# Editing a nanobody against a bacterial transcriptional repressor

The target is a bacterial transcriptional repressor: MNTDKLYKNALKGCRNTKHRQEIIETLKLFEVPATAEDIYAMFKYLKSSISMSTIYRNLEMLTDKGIVIKTIMMDDNKARYELNREVDKHYIICVKCNKIFPIDHCPIDKIDKNLLNSTGFEITGHKFEIYGYCPDCKKQKPE

The starting nanobody, numbered sequentially along its chain: DVQLVESGGGLVQPGGSLRLSCAASESFFHLITMAWYRQGPGEQRELVAVITSRGSTKYADSVKGRFTISRDNAKNMVYLLMSNLRPEDTAVYYCNRLPPGPWGQGTQVTVSS

The predicted pose of the binder on its target:
Amino acid sequence: MNTDKLYKNALKGCRNTKHRQEIIETLKLFEVPATAEDIYAMFKYLKSSISMSTIYRNLEMLTDKGIVIKTIMMDDNKARYELNREVDKHYIICVKCNKIFPIDHCPIDKIDKNLLNSTGFEITGHKFEIYGYCPDCKKQKPE
Amino acid sequence: DVQLVESGGGLVQPGGSLRLSCAASESFFHLITMAWYRQGPGEQRELVAVITSRGSTKYADSVKGRFTISRDNAKNMVYLLMSNLRPEDTAVYYCNRLPPGPWGQGTQVTVSS
Repeated sequence: MNTDKLYKNALKGCRNTKHRQEIIETLKLFEVPATAEDIYAMFKYLKSSISMSTIYRNLEMLTDKGIVIKTIMMDDNKARYELNREVDKHYIICVKCNKIFPIDHCPIDKIDKNLLNSTGFEITGHKFEIYGYCPDCKKQKPE
Repeated sequence: DVQLVESGGGLVQPGGSLRLSCAASESFFHLITMAWYRQGPGEQRELVAVITSRGSTKYADSVKGRFTISRDNAKNMVYLLMSNLRPEDTAVYYCNRLPPGPWGQGTQVTVSS
């Protein structure tokens, strides 16, 4: 709900196209970062005729405006996109099946803040990507 | 392997109702968006309904007001309550996450007099 206000402010002075709106609404449905191919496939399931080139063009513009966050993940080096919801979202990635899972809360809350403060740094941000074996893949892994 | 097991399909008369169920063995089910899709005879698979982890929903125009998607995060279940069924709702129905992973076998819904 607050994200709609942020998007309106960030798009101020930009021409708003139907395709741009559709991309934003589709991204609201994803709760993990999605490749441009995932987004394109979703539009096909919605019976849209949007082209892949139109999707890329809009994703790049939305990234430049800060509405979308673009991340290159180590599992396959593909760009993935998600809405900038102005809350920290973090993910765990299964190294066997490559599925991406959201984490319930920000891990920084568990880090000893006295340790961080001892560095003398003014902390302005963080990024967490956690990798491992999901429960299904762990059951198949011999110890 | 994540398994998706759809059930609850069958033969029903026009105007009737069915409730589809989807059992998902997906880890972290409560944090991901789930959806129902369908594929009619000779047609491509299409999105029917979406439900986010927080319960927000979206429906295809063809089913709005007739279908209701819901989920039970404690049981890892997704449901589709279909009301006022029409012959054009005849399809194999599938559940999946967004973005979709491997498909299950689906459940056949046939609306015929």

All structures and binding outcomes here are computed, and none is measured.

## CDR1 and the other binding loops

Round 1 makes three edits to the binder: L to I at position 31, L to Y at position 98 and P to E at position 100. Under these edits, predicted affinity holds about steady. The binder adopts a different pose, so that I31 meets target F30, E31 and V32, whereas L31 lies against target P102 and D104. Y98 gives up the leucine's contacts with target F30 and M42 and only grazes target L29, while E100 finds no lasting partner. The starting design remains the parent sequence.

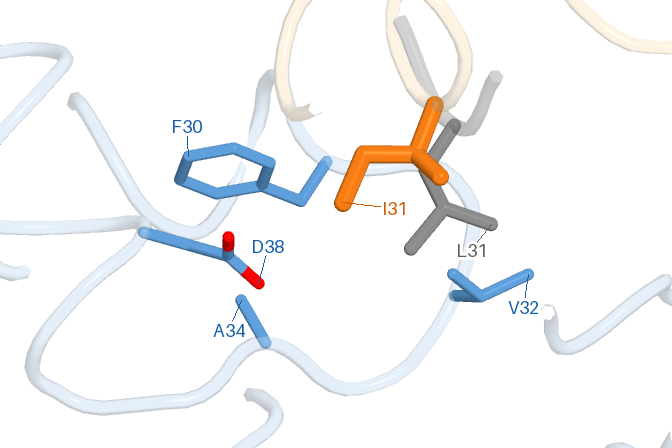
L to I at position 31 near target F30, V32, A34 and D38, with the old binder laid onto the new pose (old side chain gray, new orange, target blue). The close-ups each come from a single predicted structure, whose polar contacts are dashed; some don't hold up in repeat predictions, and the text doesn't count them.

Round 2 changes L to F at position 31. With this edit, predicted binding is essentially untouched. The ring keeps the contact with target P102 but not D104. Small gains elsewhere, including a hydrogen bond from binder S27 to target D136, may offset that loss. The edit is not kept.

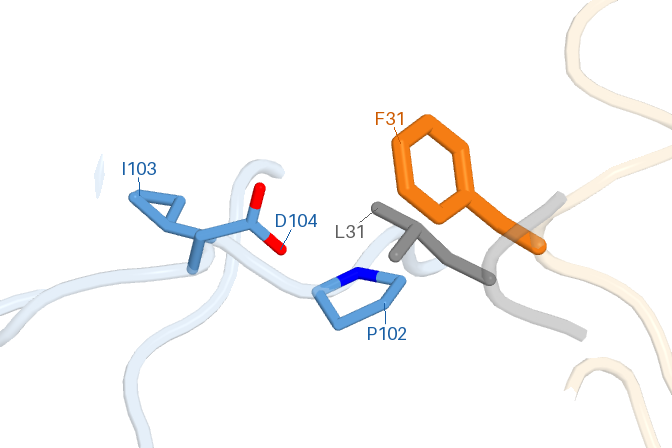
L to F at position 31, with target P102, I103 and D104.

Round 3 changes S to Y at position 27. The computed result is tighter binding to the target. Serine touches only target P135, while tyrosine reaches target F101 as well. Covering more of this nonpolar patch plausibly helps, even though binder W103 loses contact with target Y45. This variant becomes the parent sequence.

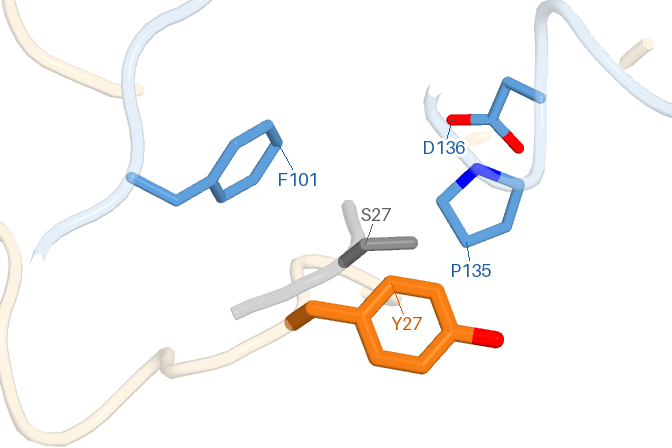
S to Y at position 27, with target F101, P135 and D136.

Round 4 combines Y to S at position 27, T to F at position 52 and P to V at position 99. When you put these into the binder, predicted affinity rises. The restored serine trades the ring's packing for a hydrogen bond to target D136. F52 rests against target L29 and E31, where threonine only brushes E31, and V99 keeps proline's contacts with target F30 and D38.

The pose also shifts. Binder R54 gains a salt bridge to target D104, binder L31 and I32 leave target P102, and binder T33 loses its hydrogen bond to the target L29 backbone. No single edit can take the credit, and all three carry forward.

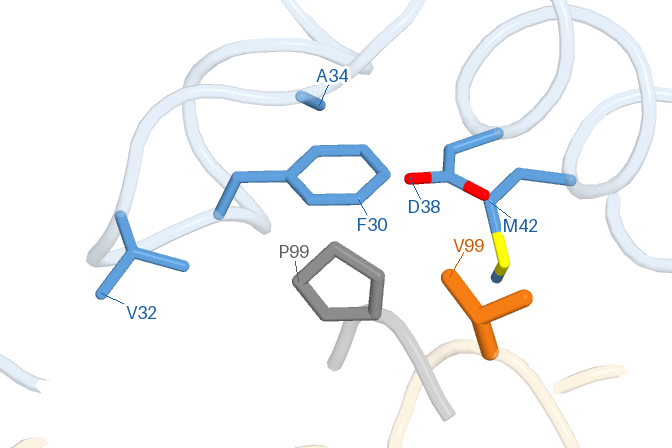
P to V at position 99, with target F30, V32, A34, D38 and M42.

## The target's F101 patch and neighboring K99

Round 5 changes F to L at position 28. When this edit enters the parent sequence, modelled binding improves. Leucine keeps target F101 and P135 but lets go of C134, and binder S27 now also lies against target P135. The smaller side chain may let the loop settle more snugly. The edit is kept.

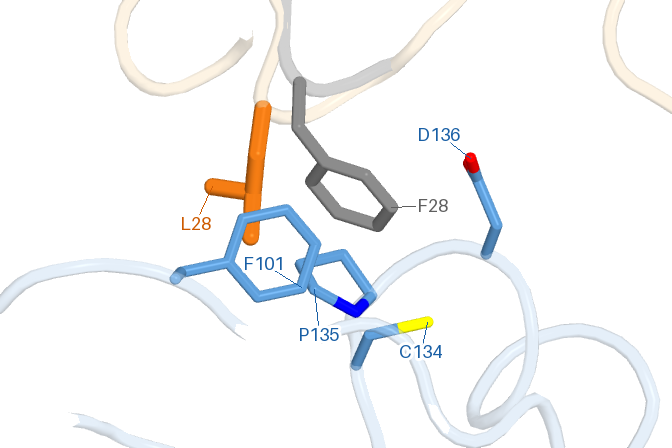
F to L at position 28, with target F101, C134, P135 and D136.

Round 6 combines S to Y at position 27, L to I at position 28 and R to S at position 97. Under these edits, predicted affinity drops sharply. No reliable pose emerges, so the new contacts are unknown. In the parent sequence, S27 hydrogen-bonds to target D136 and K139, L28 covers target F101 and P135, and R97 lies along target K99. This round cannot separate the three effects, and the edits are dropped.

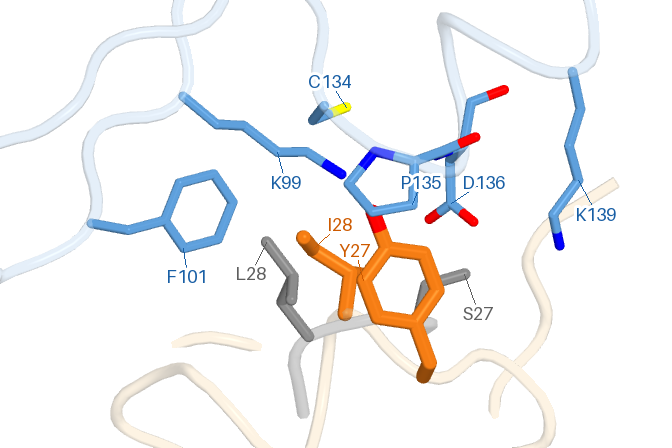
L to I at position 28 and S to Y at position 27, laid onto the earlier pose near target F101, P135, D136 and K139.

Round 7 changes only R to T at position 97. With this edit, binding is expected to be badly compromised. Arginine contacts target K99 despite their shared positive charge, whereas threonine only skims target M42 and Y45 in a different pose. The long side chain may do more to hold the orientation than its charge costs. R97 stays.

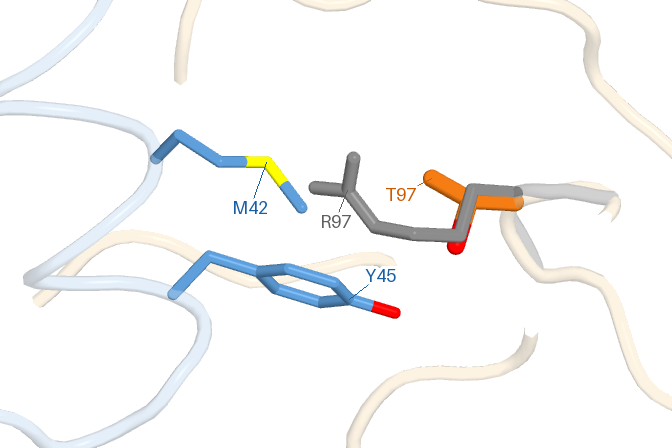
R to T at position 97 near target M42 and Y45, with the old binder laid onto the new pose.

Round 8 changes only L to I at position 28. The computed result is much weaker binding. Isoleucine retains target F101 but loses P135. Binder E26 also loses its salt bridge to target K99, and binder S27 parts from target P135 and D136. Branching next to the backbone probably displaces this stretch of loop, although the two isomers are similarly hydrophobic. L28 stays.

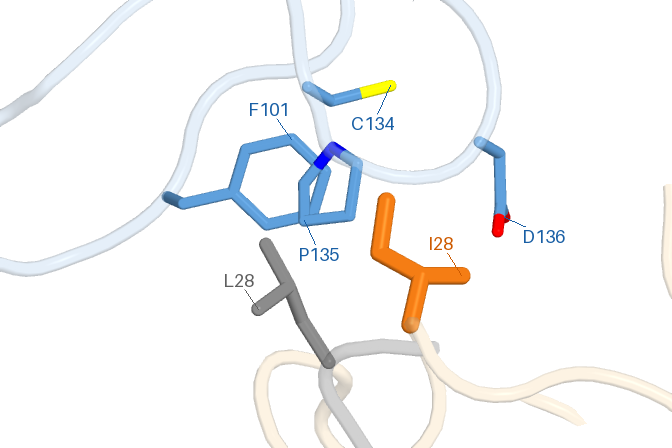
L to I at position 28, with target F101, C134, P135 and D136.

## The surface spanning target L29, E31 and F101

Round 9 combines S to Q at position 27, R to I at position 54 and L to F at position 98. When you put these into the binder, predicted affinity falls steeply, and the binder cannot be placed with confidence. Isoleucine cannot replace arginine's salt bridge to target D104, and glutamine may be too long for serine's hydrogen bonds. Phenylalanine could crowd leucine's site among target L29, F30 and M42. Any of these might be responsible, and none is kept.

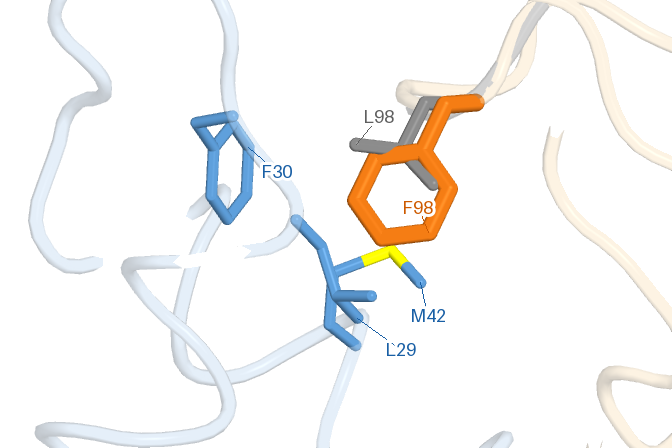
L to F at position 98, laid onto the earlier pose near target L29, F30 and M42.

Round 10 combines I to E at position 32, S to R at position 53 and R to I at position 54. When these enter the parent sequence, modelled binding declines severely, with no trustworthy pose. Judging from the old contacts, E32 would put a charge against the ring of target F101, and R53 could disrupt the hydrogen bonds that serine makes to target E31. The salt-bridge partner of target D104 is again removed. The parent sequence stands.

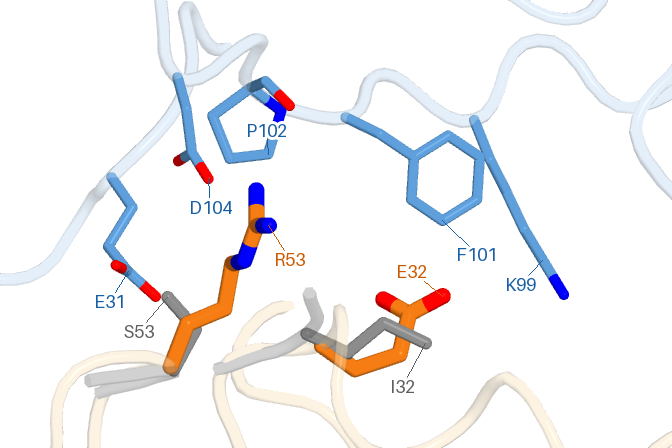
S to R at position 53 and I to E at position 32, laid onto the earlier pose near target E31, K99, F101 and D104.

Round 11 changes I to V at position 32. Under this edit, predicted affinity stays about level. Both side chains lean on target F101, which suggests that isoleucine's extra carbon adds little. I32 is retained.

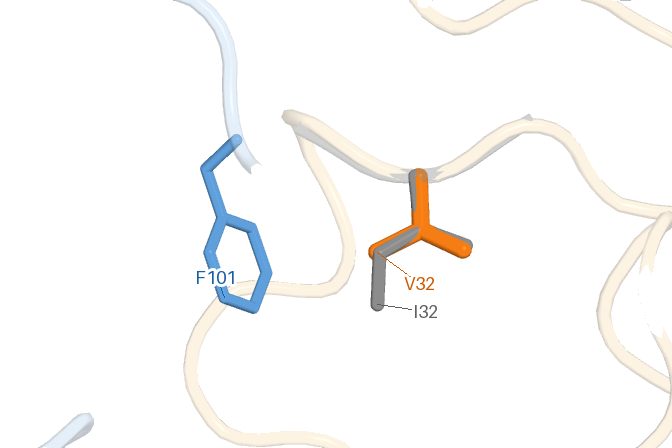
I to V at position 32, with target F101.

Round 12 changes I to P at position 32. With this edit, binding is predicted to be greatly impaired, and no dependable pose shows what becomes of the contact with target F101. Since valine is tolerated, size alone is an unlikely cause. Proline restricts the backbone and lacks an amide hydrogen, so it may distort the loop. The edit is dropped.

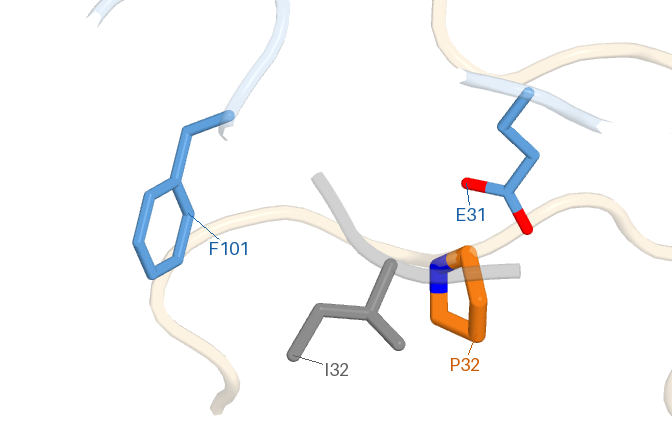
I to P at position 32, with target E31 and F101.

Round 13 changes F to S at position 52. The computed result is roughly unaltered binding. Serine still touches target E31 but no longer reaches L29, so the ring's extra contact seems dispensable in this background. The parent sequence keeps F52.

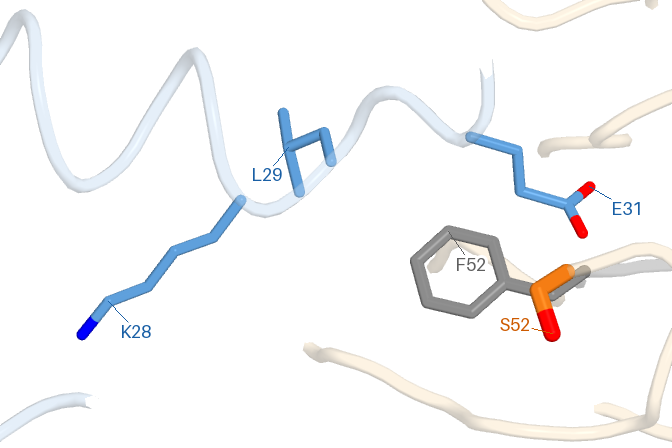
F to S at position 52, with target K28, L29 and E31.

Round 14 combines E to Q at position 26, L to I at position 31 and V to M at position 50. When you put these into the binder, predicted affinity falls a long way. Neutral Q26 loses the salt bridge to target K99 and has no stable partner. I31 still meets target F101, and M50 contacts target L29 more fully than valine, but binder L47 stops packing against target Y45. Either loss could matter, and no edit is isolated. None carries forward.

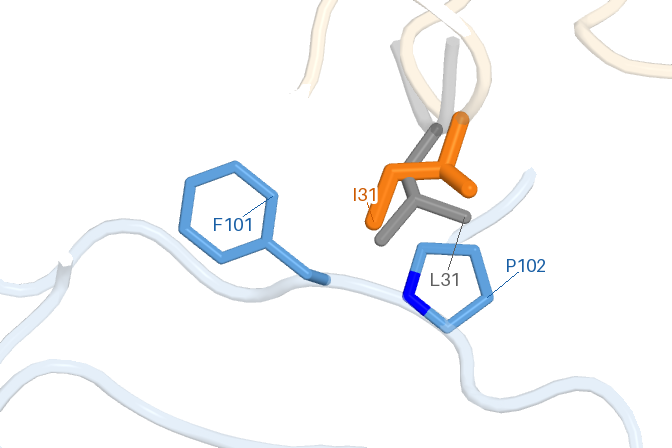
L to I at position 31, with target F101 and P102.

Round 15 combines F to L at position 52, S to K at position 53 and L to R at position 98. When these enter the parent sequence, modelled binding declines drastically, leaving the pose uncertain. Position 52 tolerates serine, so suspicion falls more on the other two edits. Lysine replaces a compact hydrogen-bond partner of target E31, and arginine brings charge to the nonpolar target L29, F30 and M42. The edits are dropped.

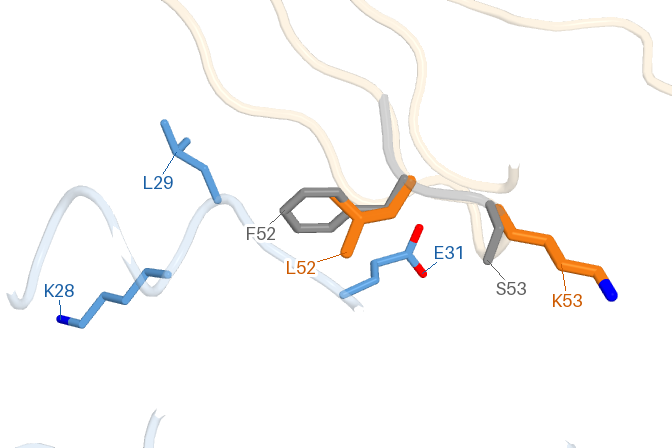
F to L at position 52 and S to K at position 53, laid onto the earlier pose near target K28, L29 and E31.

## The whole interface

The best design is the parent sequence from round 5: DVQLVESGGGLVQPGGSLRLSCAASESLFHLITMAWYRQGPGEQRELVAVIFSRGSTKYADSVKGRFTISRDNAKNMVYLLMSNLRPEDTAVYYCNRLVPGPWGQGTQVTVSS

It carries F to L at position 28, T to F at position 52 and P to V at position 99. Its predicted binding is far better than the starting design's, and its interface is modelled with confidence.

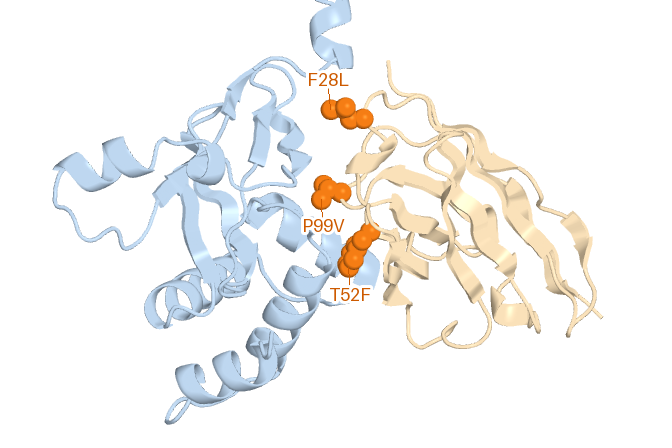
The final complex, with the target pale blue, the binder pale orange and the side chains that differ from the start as orange spheres.

The predictions favor nonpolar side chains of the appropriate shape on two target patches. Binder L28, L31 and I32 gather on target F101, with L28 also reaching P135. Leucine is preferred to phenylalanine or isoleucine at position 28, while position 32 accepts isoleucine or valine. Binder L98 and V99 cover the patch around target F30, and position 52 can be aromatic or small.

Polar contacts surround these patches. The favored design pairs acidic binder E26 with target K99 and basic binder R54 with target D104. Small hydrogen-bonding residues link binder S27 to target D136 and K139, and binder T33 and S53 to target E31. The unedited framework cradles target Y45 with Y37, R45, L47 and W103, and meets target K47 with E43 and E46.

The clearest things to avoid, according to the predictions, are isoleucine at binder position 28, proline at 32 and threonine in place of R97, despite that arginine's like-charged neighbor. Removing the charge at 26 or 54, placing long basic residues at 53, and enlarging or charging 98 also look unfavorable, though that evidence comes only from combined edits.